Designing a nanobody against a NIPSNAP family protein

A patch that mixes oily side chains, both kinds of charge and exposed backbone poses an awkward chemical problem. A binder has to cover the nonpolar parts without stranding a charge or a hydrogen-bonding group away from water. The target here, a NIPSNAP family protein from Enterobacterales, offers such a patch where helices meet a strand, and the binder is a 123-residue nanobody. All the structures and binding effects described here are computed, and none has been measured.

Target sequence: MPNVIEVLQYTLNPGTGDAFHSVMKCQSVPLHTSCGINVLRFGNSLHDNDNYYLVREFENLAKMEAVLAQFYADSRWREGPRSEIISMIQESHRVVMSGDLPIA

Starting nanobody: QVQLQESGGGLVQAGGSLRLSCTTSGLTFSIQQLSWFRQAPGEEREFVGAIAVRFGNTDYADSVKGRFTISRDNAKNTFYLQMNSLKTEDTAVYYCAASLRWRPIPTDNQDYWGQGTQVTVSS

Numbering runs sequentially along each chain and follows no antibody scheme. In the starting model, the nanobody's CDR1 (F29, Q32) lies by target E65, S92 and R94. CDR2 (R54, F55, N57) faces the helices, while CDR3 (R101 to P104) follows the target from I86 to H93. Each variant is built on the best design so far and compared with it. Mutations always refer to the nanobody.

The first variant, F29→V/R54→K/N57→M, is predicted to bind much more weakly. F29 rested against target E65, R54 formed a salt bridge with that same glutamate, and N57 touched target I86. Lysine keeps the charge, but valine is much smaller than the ring it replaces. The variant has no reliable modelled pose, so the loss cannot be traced to one mutation.

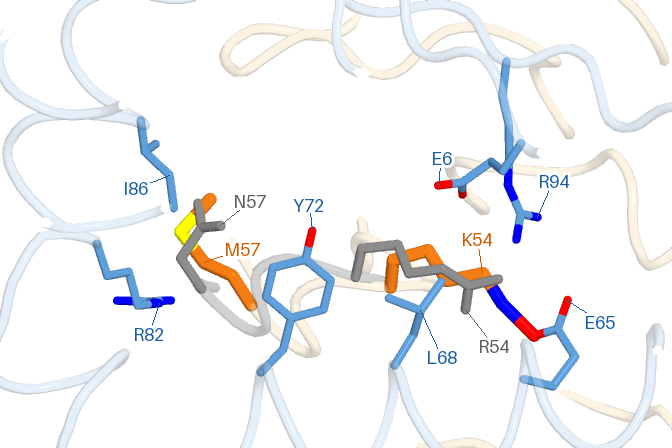
R54→K and N57→M near target E65, L68, Y72 and I86, with old side chains in gray, new ones in orange and target residues in blue. The close-ups each come from a single predicted structure, whose polar contacts are dashed; the text follows the consensus of the predictions, so the two can differ.

With Q32→N/L100→F/R103→G, predicted affinity decreases sharply. Q32 had a hydrogen bond to the backbone of target S92, L100 only grazed that serine, and R103 paired with target E91. A shorter amide may fall short of its partner, and glycine cannot form a salt bridge, though the new complex is too uncertain to confirm either idea.

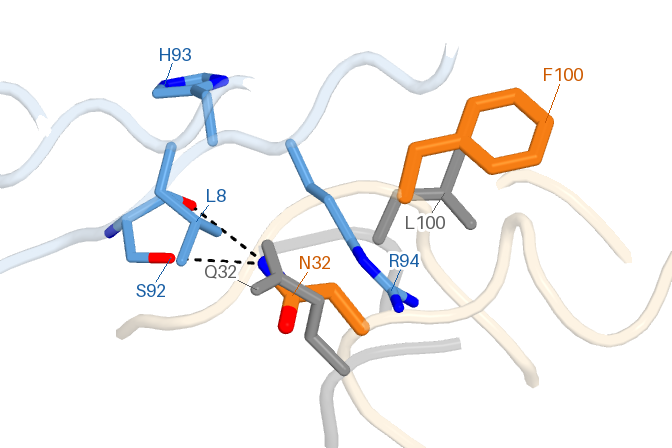
Q32→N and L100→F beside target S92, H93 and R94.

F29→K/R101→N/R103→L is predicted to impair binding severely, and no clear pose emerges. It puts a charge in place of the CDR1 ring and removes both arginines that paired with target E91, plausibly leaving that acid without a partner.

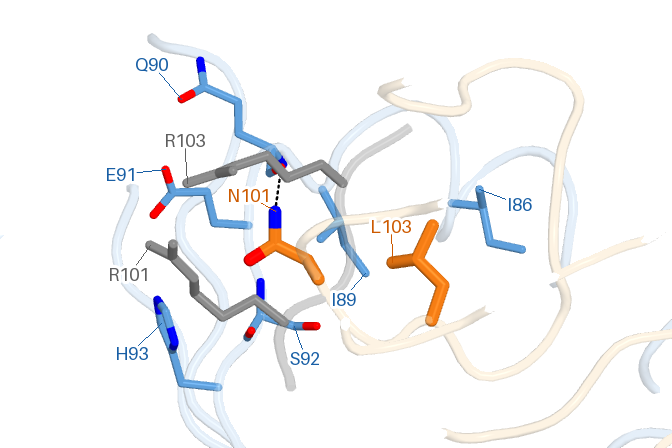
R101→N and R103→L near target Q90, E91 and H93.

For L100→I/R103→H, the predicted effect is strongly negative. The nanobody cannot be placed with confidence, but R103 is the likelier cause, since L100 made little contact and isoleucine is its isomer. Histidine is shorter than arginine and mostly neutral, a poor substitute opposite target E91.

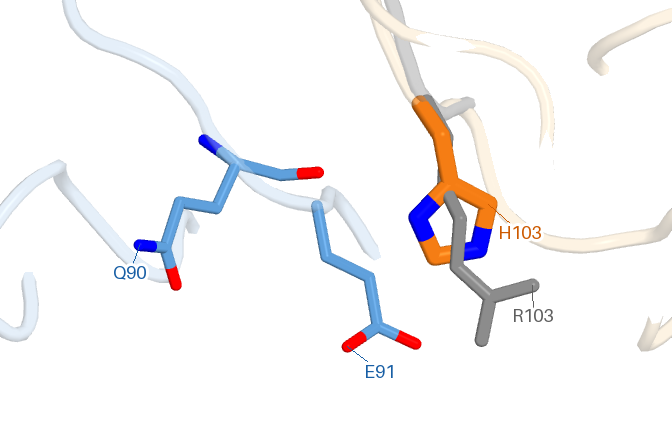
R103→H next to target Q90 and E91.

G56→M/R101→E/R103→G is predicted to bind far more weakly, again without a dependable pose. Both salt bridges to target E91 become impossible, and an acid now stands where it could repel that glutamate. Methionine also adds bulk where G56 brushed target R82.

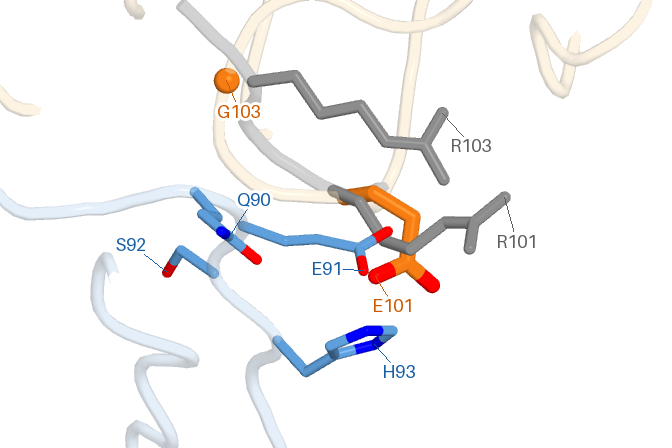
R101→E and R103→G near target E91 and H93, with the variant laid onto the earlier design's pose.

Q32→H/R103→H brings a large decrease in predicted affinity and leaves the binding mode unresolved. A rigid ring replaces the glutamine that reached target S92, and the arginine facing target E91 is gone. Every variant that alters R103 has fared badly, which suggests it matters, although it has never been changed alone.

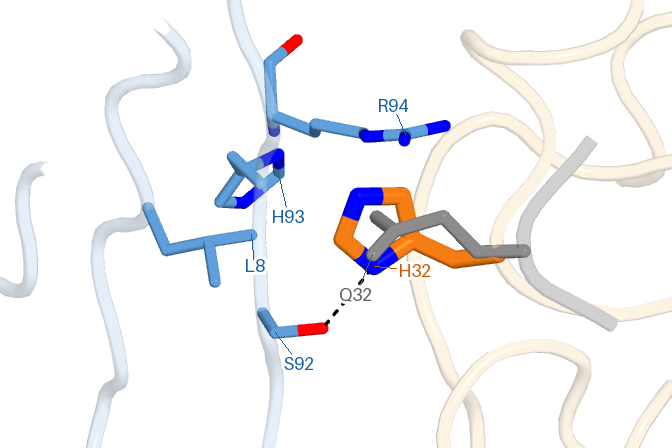
Q32→H beside target S92, H93 and R94.

F29→Y/N57→L is predicted to bind more weakly. Tyrosine keeps the contact with target E65 and the backbone hydrogen bond to R94, and also reaches L61. Leucine still touches target I86. The visible cost lies at the nanobody's unchanged F55, which loses target Y10 and I89, perhaps because CDR2 sits slightly differently.

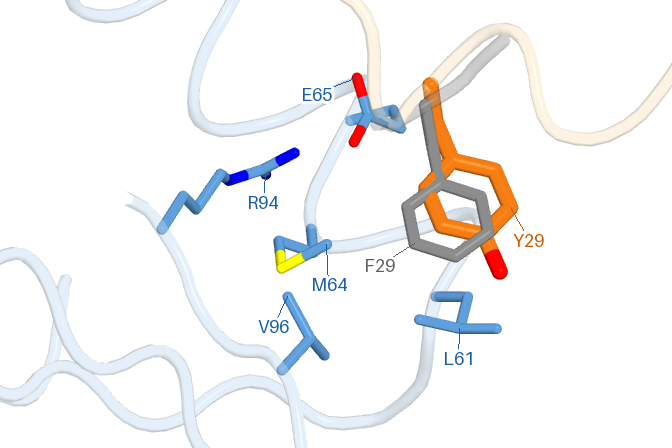
F29→Y among target L61, M64, E65 and R94.

F29→L/S30→A/G56→T leaves predicted affinity about the same. Leucine preserves the contacts with target E65 and R94, so an aromatic ring seems unnecessary here. Alanine gives up a marginal touch on target R94, threonine gains a hydrogen bond to target R78, and F55 slips away from target Y10. With no net gain, the starting nanobody remains the best design so far.

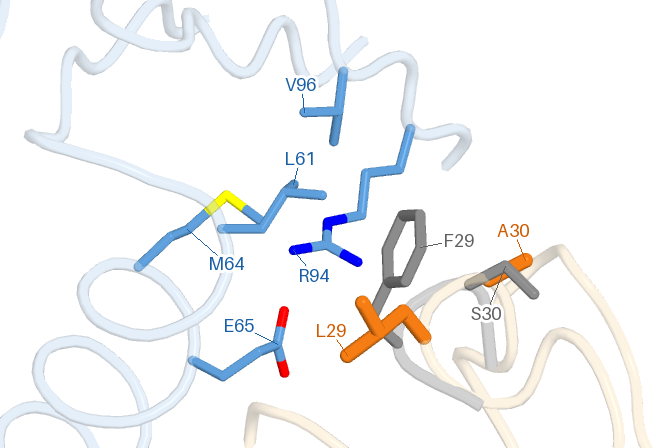
F29→L and S30→A near target E65, R94 and V96.

The predicted effect of F55→I/G56→I/R101→Y is strongly negative. F55 sat in a hydrophobic pocket lined by target Y10, Y72, W77, I86 and I89, which a smaller, branched side chain would probably fill less well. Its neighbor also grows, and a salt bridge to target E91 is removed. No trustworthy pose is available to separate these effects.

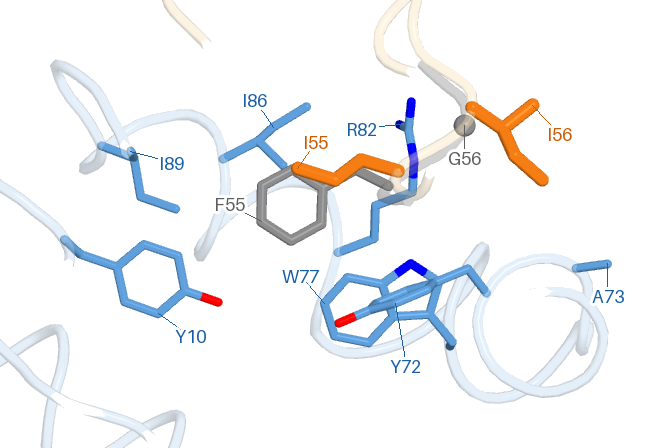
F55→I and G56→I by target Y10, Y72, W77, I86 and I89.

R54→Y/R101→K is predicted to improve binding. R54 paired with target E65 but also lay close to the like charge of target R94. Tyrosine keeps the packing on target L68 and Y72 while resting against R94 and hydrogen bonding to it, so relief of repulsion may outweigh the lost salt bridge. K101 still touches target E91 and H93, without a salt bridge in this model, and Q32 gains packing on target S92. Both mutations are carried forward in the new best design so far.

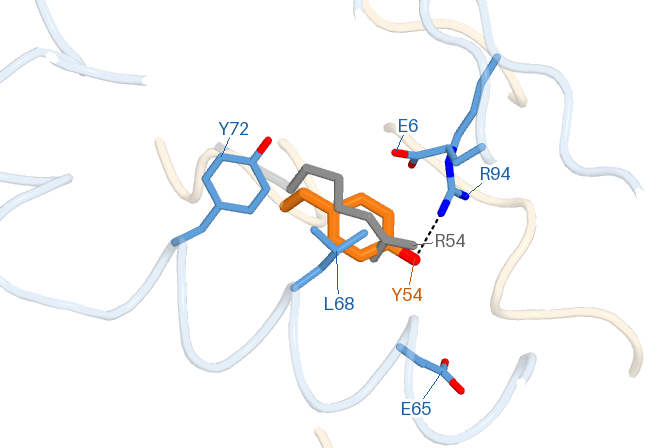
R54→Y among target E65, L68, Y72 and R94.

With G56→E/N57→F, predicted affinity decreases steeply. Glutamate lies against target Y72 and A73, with a backbone hydrogen bond to R82, and phenylalanine keeps the contact with target I86. These contacts do not explain the loss, although pressing a charge against nonpolar surface could be costly.

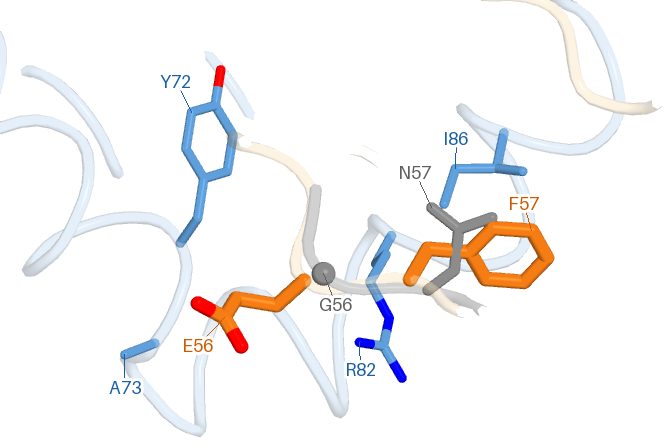
G56→E and N57→F near target Y72, A73, R82 and I86.

Q32→E/K101→P is predicted to impair binding greatly, and the model settles on no convincing pose. Q32 hydrogen bonded to both the backbone and side chain of target S92, and glutamate lacks its amide donor. Proline removes the lysine beside target E91 and H93 and may distort CDR3.

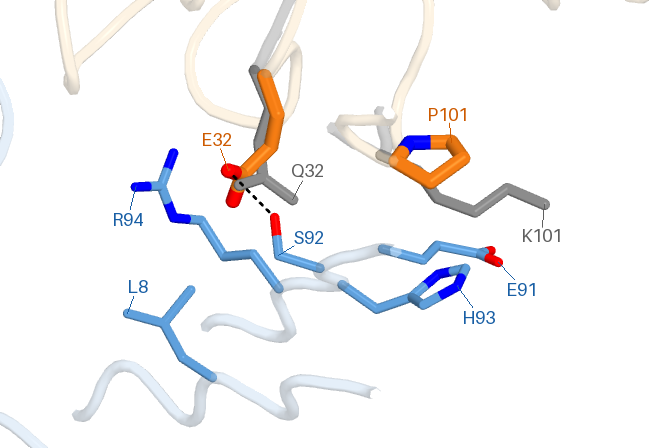
Q32→E and K101→P along target E91, S92, H93 and R94.

G56→D/K101→S has essentially no predicted effect and is not kept. Aspartate only skims target R78 and R82, while serine retains target H93 but loses E91. Elsewhere, Y54 trades target R94 for A69, and F55 loses target Y10. A positive charge at position 101 therefore looks dispensable, at least with R103 present.

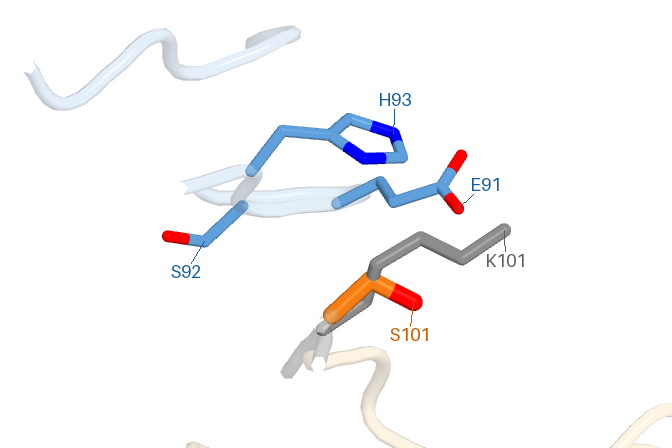
K101→S beside target E91, S92 and H93.

N57→V/P104→K/Q110→P is predicted to bind more tightly. P104 simply rested on target Q90. Lysine keeps that contact, adds a backbone-to-backbone hydrogen bond with Q90, and hydrogen bonds to the backbone of target I86, S87 and I89. This makes chemical sense, because proline has no backbone NH to donate and lysine's ammonium group suits the carbonyls at a helix end.

Valine keeps the contact with target I86, and position 110 stays off the interface. Y54 shifts from target R94 to A69, and F55 loses target Y10. K104 is the likeliest source of the gain, though it is not isolated, and all three mutations join the best design so far.

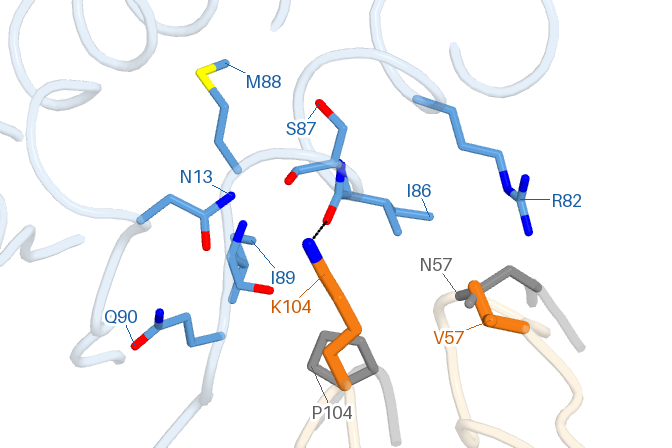
P104→K and N57→V near target I86, S87, I89 and Q90.

For F55→D/W102→Y, predicted affinity decreases drastically and no credible pose remains. Aspartate brings a charge to the hydrophobic pocket around target Y72, W77, I86 and I89. Tyrosine also shrinks the ring that covered target I89 and S92, so two nonpolar contacts are disturbed together.

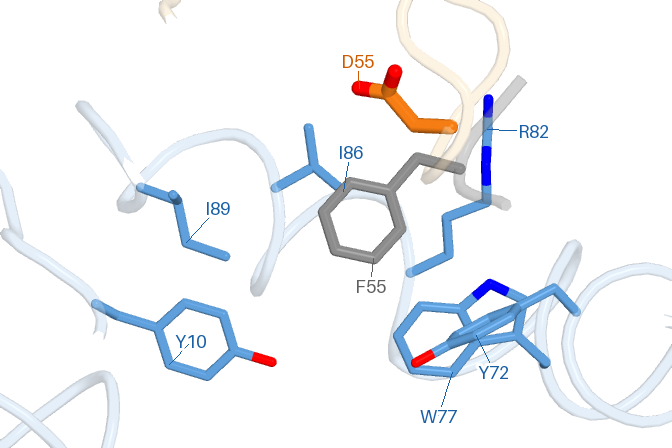
F55→D by target Y72, W77, I86 and I89.

Y54→F/K104→F is predicted to bind much more weakly. F54 still lies on target L68 and Y72, exchanging A69 for R94. F104 keeps the backbone bond with target Q90 and leans on I86 and S87, but the hydrogen bonds to the backbone of I86, S87 and I89 disappear. Nonpolar contact seems a poor replacement for them, though the missing hydroxyl at position 54 may contribute.

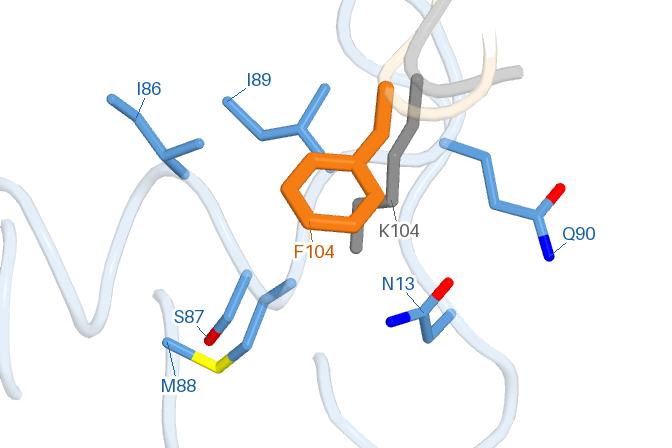
K104→F near target I86, S87, I89 and Q90.

V57→N/W102→Y/K104→P has a large negative predicted effect. Two of these mutations restore starting residues: asparagine still touches target I86, while proline rests on target I89 and forfeits all of the lysine's hydrogen bonds. Tyrosine keeps the tryptophan's contacts with target I89 and S92. Q32 also loses its hydrogen bonds to S92, and Y54 moves from target A69 to R94. The polar losses offer a plausible explanation, but the smaller ring may share the blame.

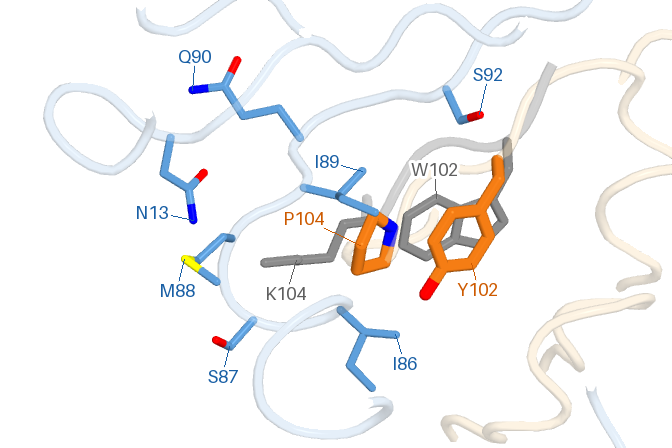
W102→Y and K104→P along target I86, I89, Q90 and S92.

With L34→A/S99→N/L100→E, predicted affinity increases, and the mutations are kept. None of the original residues had a stable target contact, and among the replacements only E100 comes near, faintly, to target S92, H93 and R94. Y54 regains its packing and hydrogen bond with R94, while F29 loses target M64 and Q32 loses its hydrogen bonds to target S92. Direct contacts do not account for the gain, which might reflect loop shape or attraction between E100 and R94.

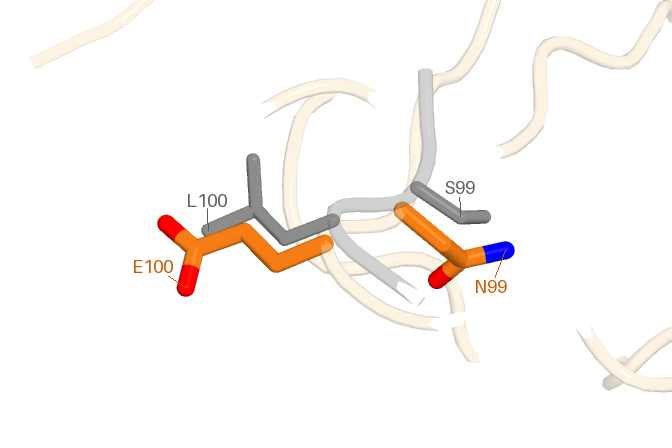
L100→E and S99→N, with no target residue close enough to be drawn.

That variant is the best overall, combining L34→A/R54→Y/N57→V/S99→N/L100→E/R101→K/P104→K/Q110→P. It is predicted to bind much more tightly than the starting nanobody, with a confidently modelled interface in which both K101 and R103 form salt bridges to target E91.

Final nanobody: QVQLQESGGGLVQAGGSLRLSCTTSGLTFSIQQASWFRQAPGEEREFVGAIAVYFGVTDYADSVKGRFTISRDNAKNTFYLQMNSLKTEDTAVYYCAANEKWRKIPTDNPDYWGQGTQVTVSS

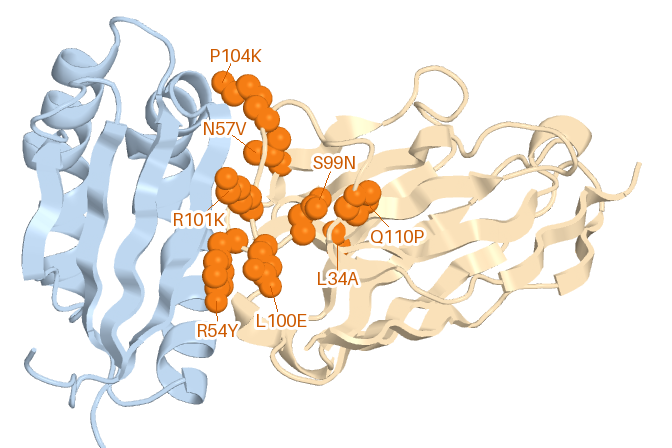
The whole final complex, with the target in pale blue, the nanobody in pale orange and side chains that differ from the start as orange spheres.

For this target, the predictions favor aromatic side chains on the helical surface and hydrogen-bond donors along the adjoining backbone. Nanobody F55 fills the pocket formed by target Y72, W77, I86 and I89, and W102 covers I89 while pairing with the backbone of S92. Tyrosine at 54 spans target L68, Y72 and R94 without bringing a like charge near R94. Lysine at 104 serves the backbone from target I86 to Q90, and arginine at 103 answers target E91.

Around that core, the predictions favor phenylalanine or leucine at nanobody position 29, glutamine at 32, valine at 57 and glutamate at 100, with lysine or serine acceptable at 101. They argue against replacing R103, shrinking the rings at 55 and 102, putting an acid in the hydrophobic pocket or opposite target E91, and placing long or bulky side chains at 56. Because every variant changed several residues at once, these preferences are inferences from combinations.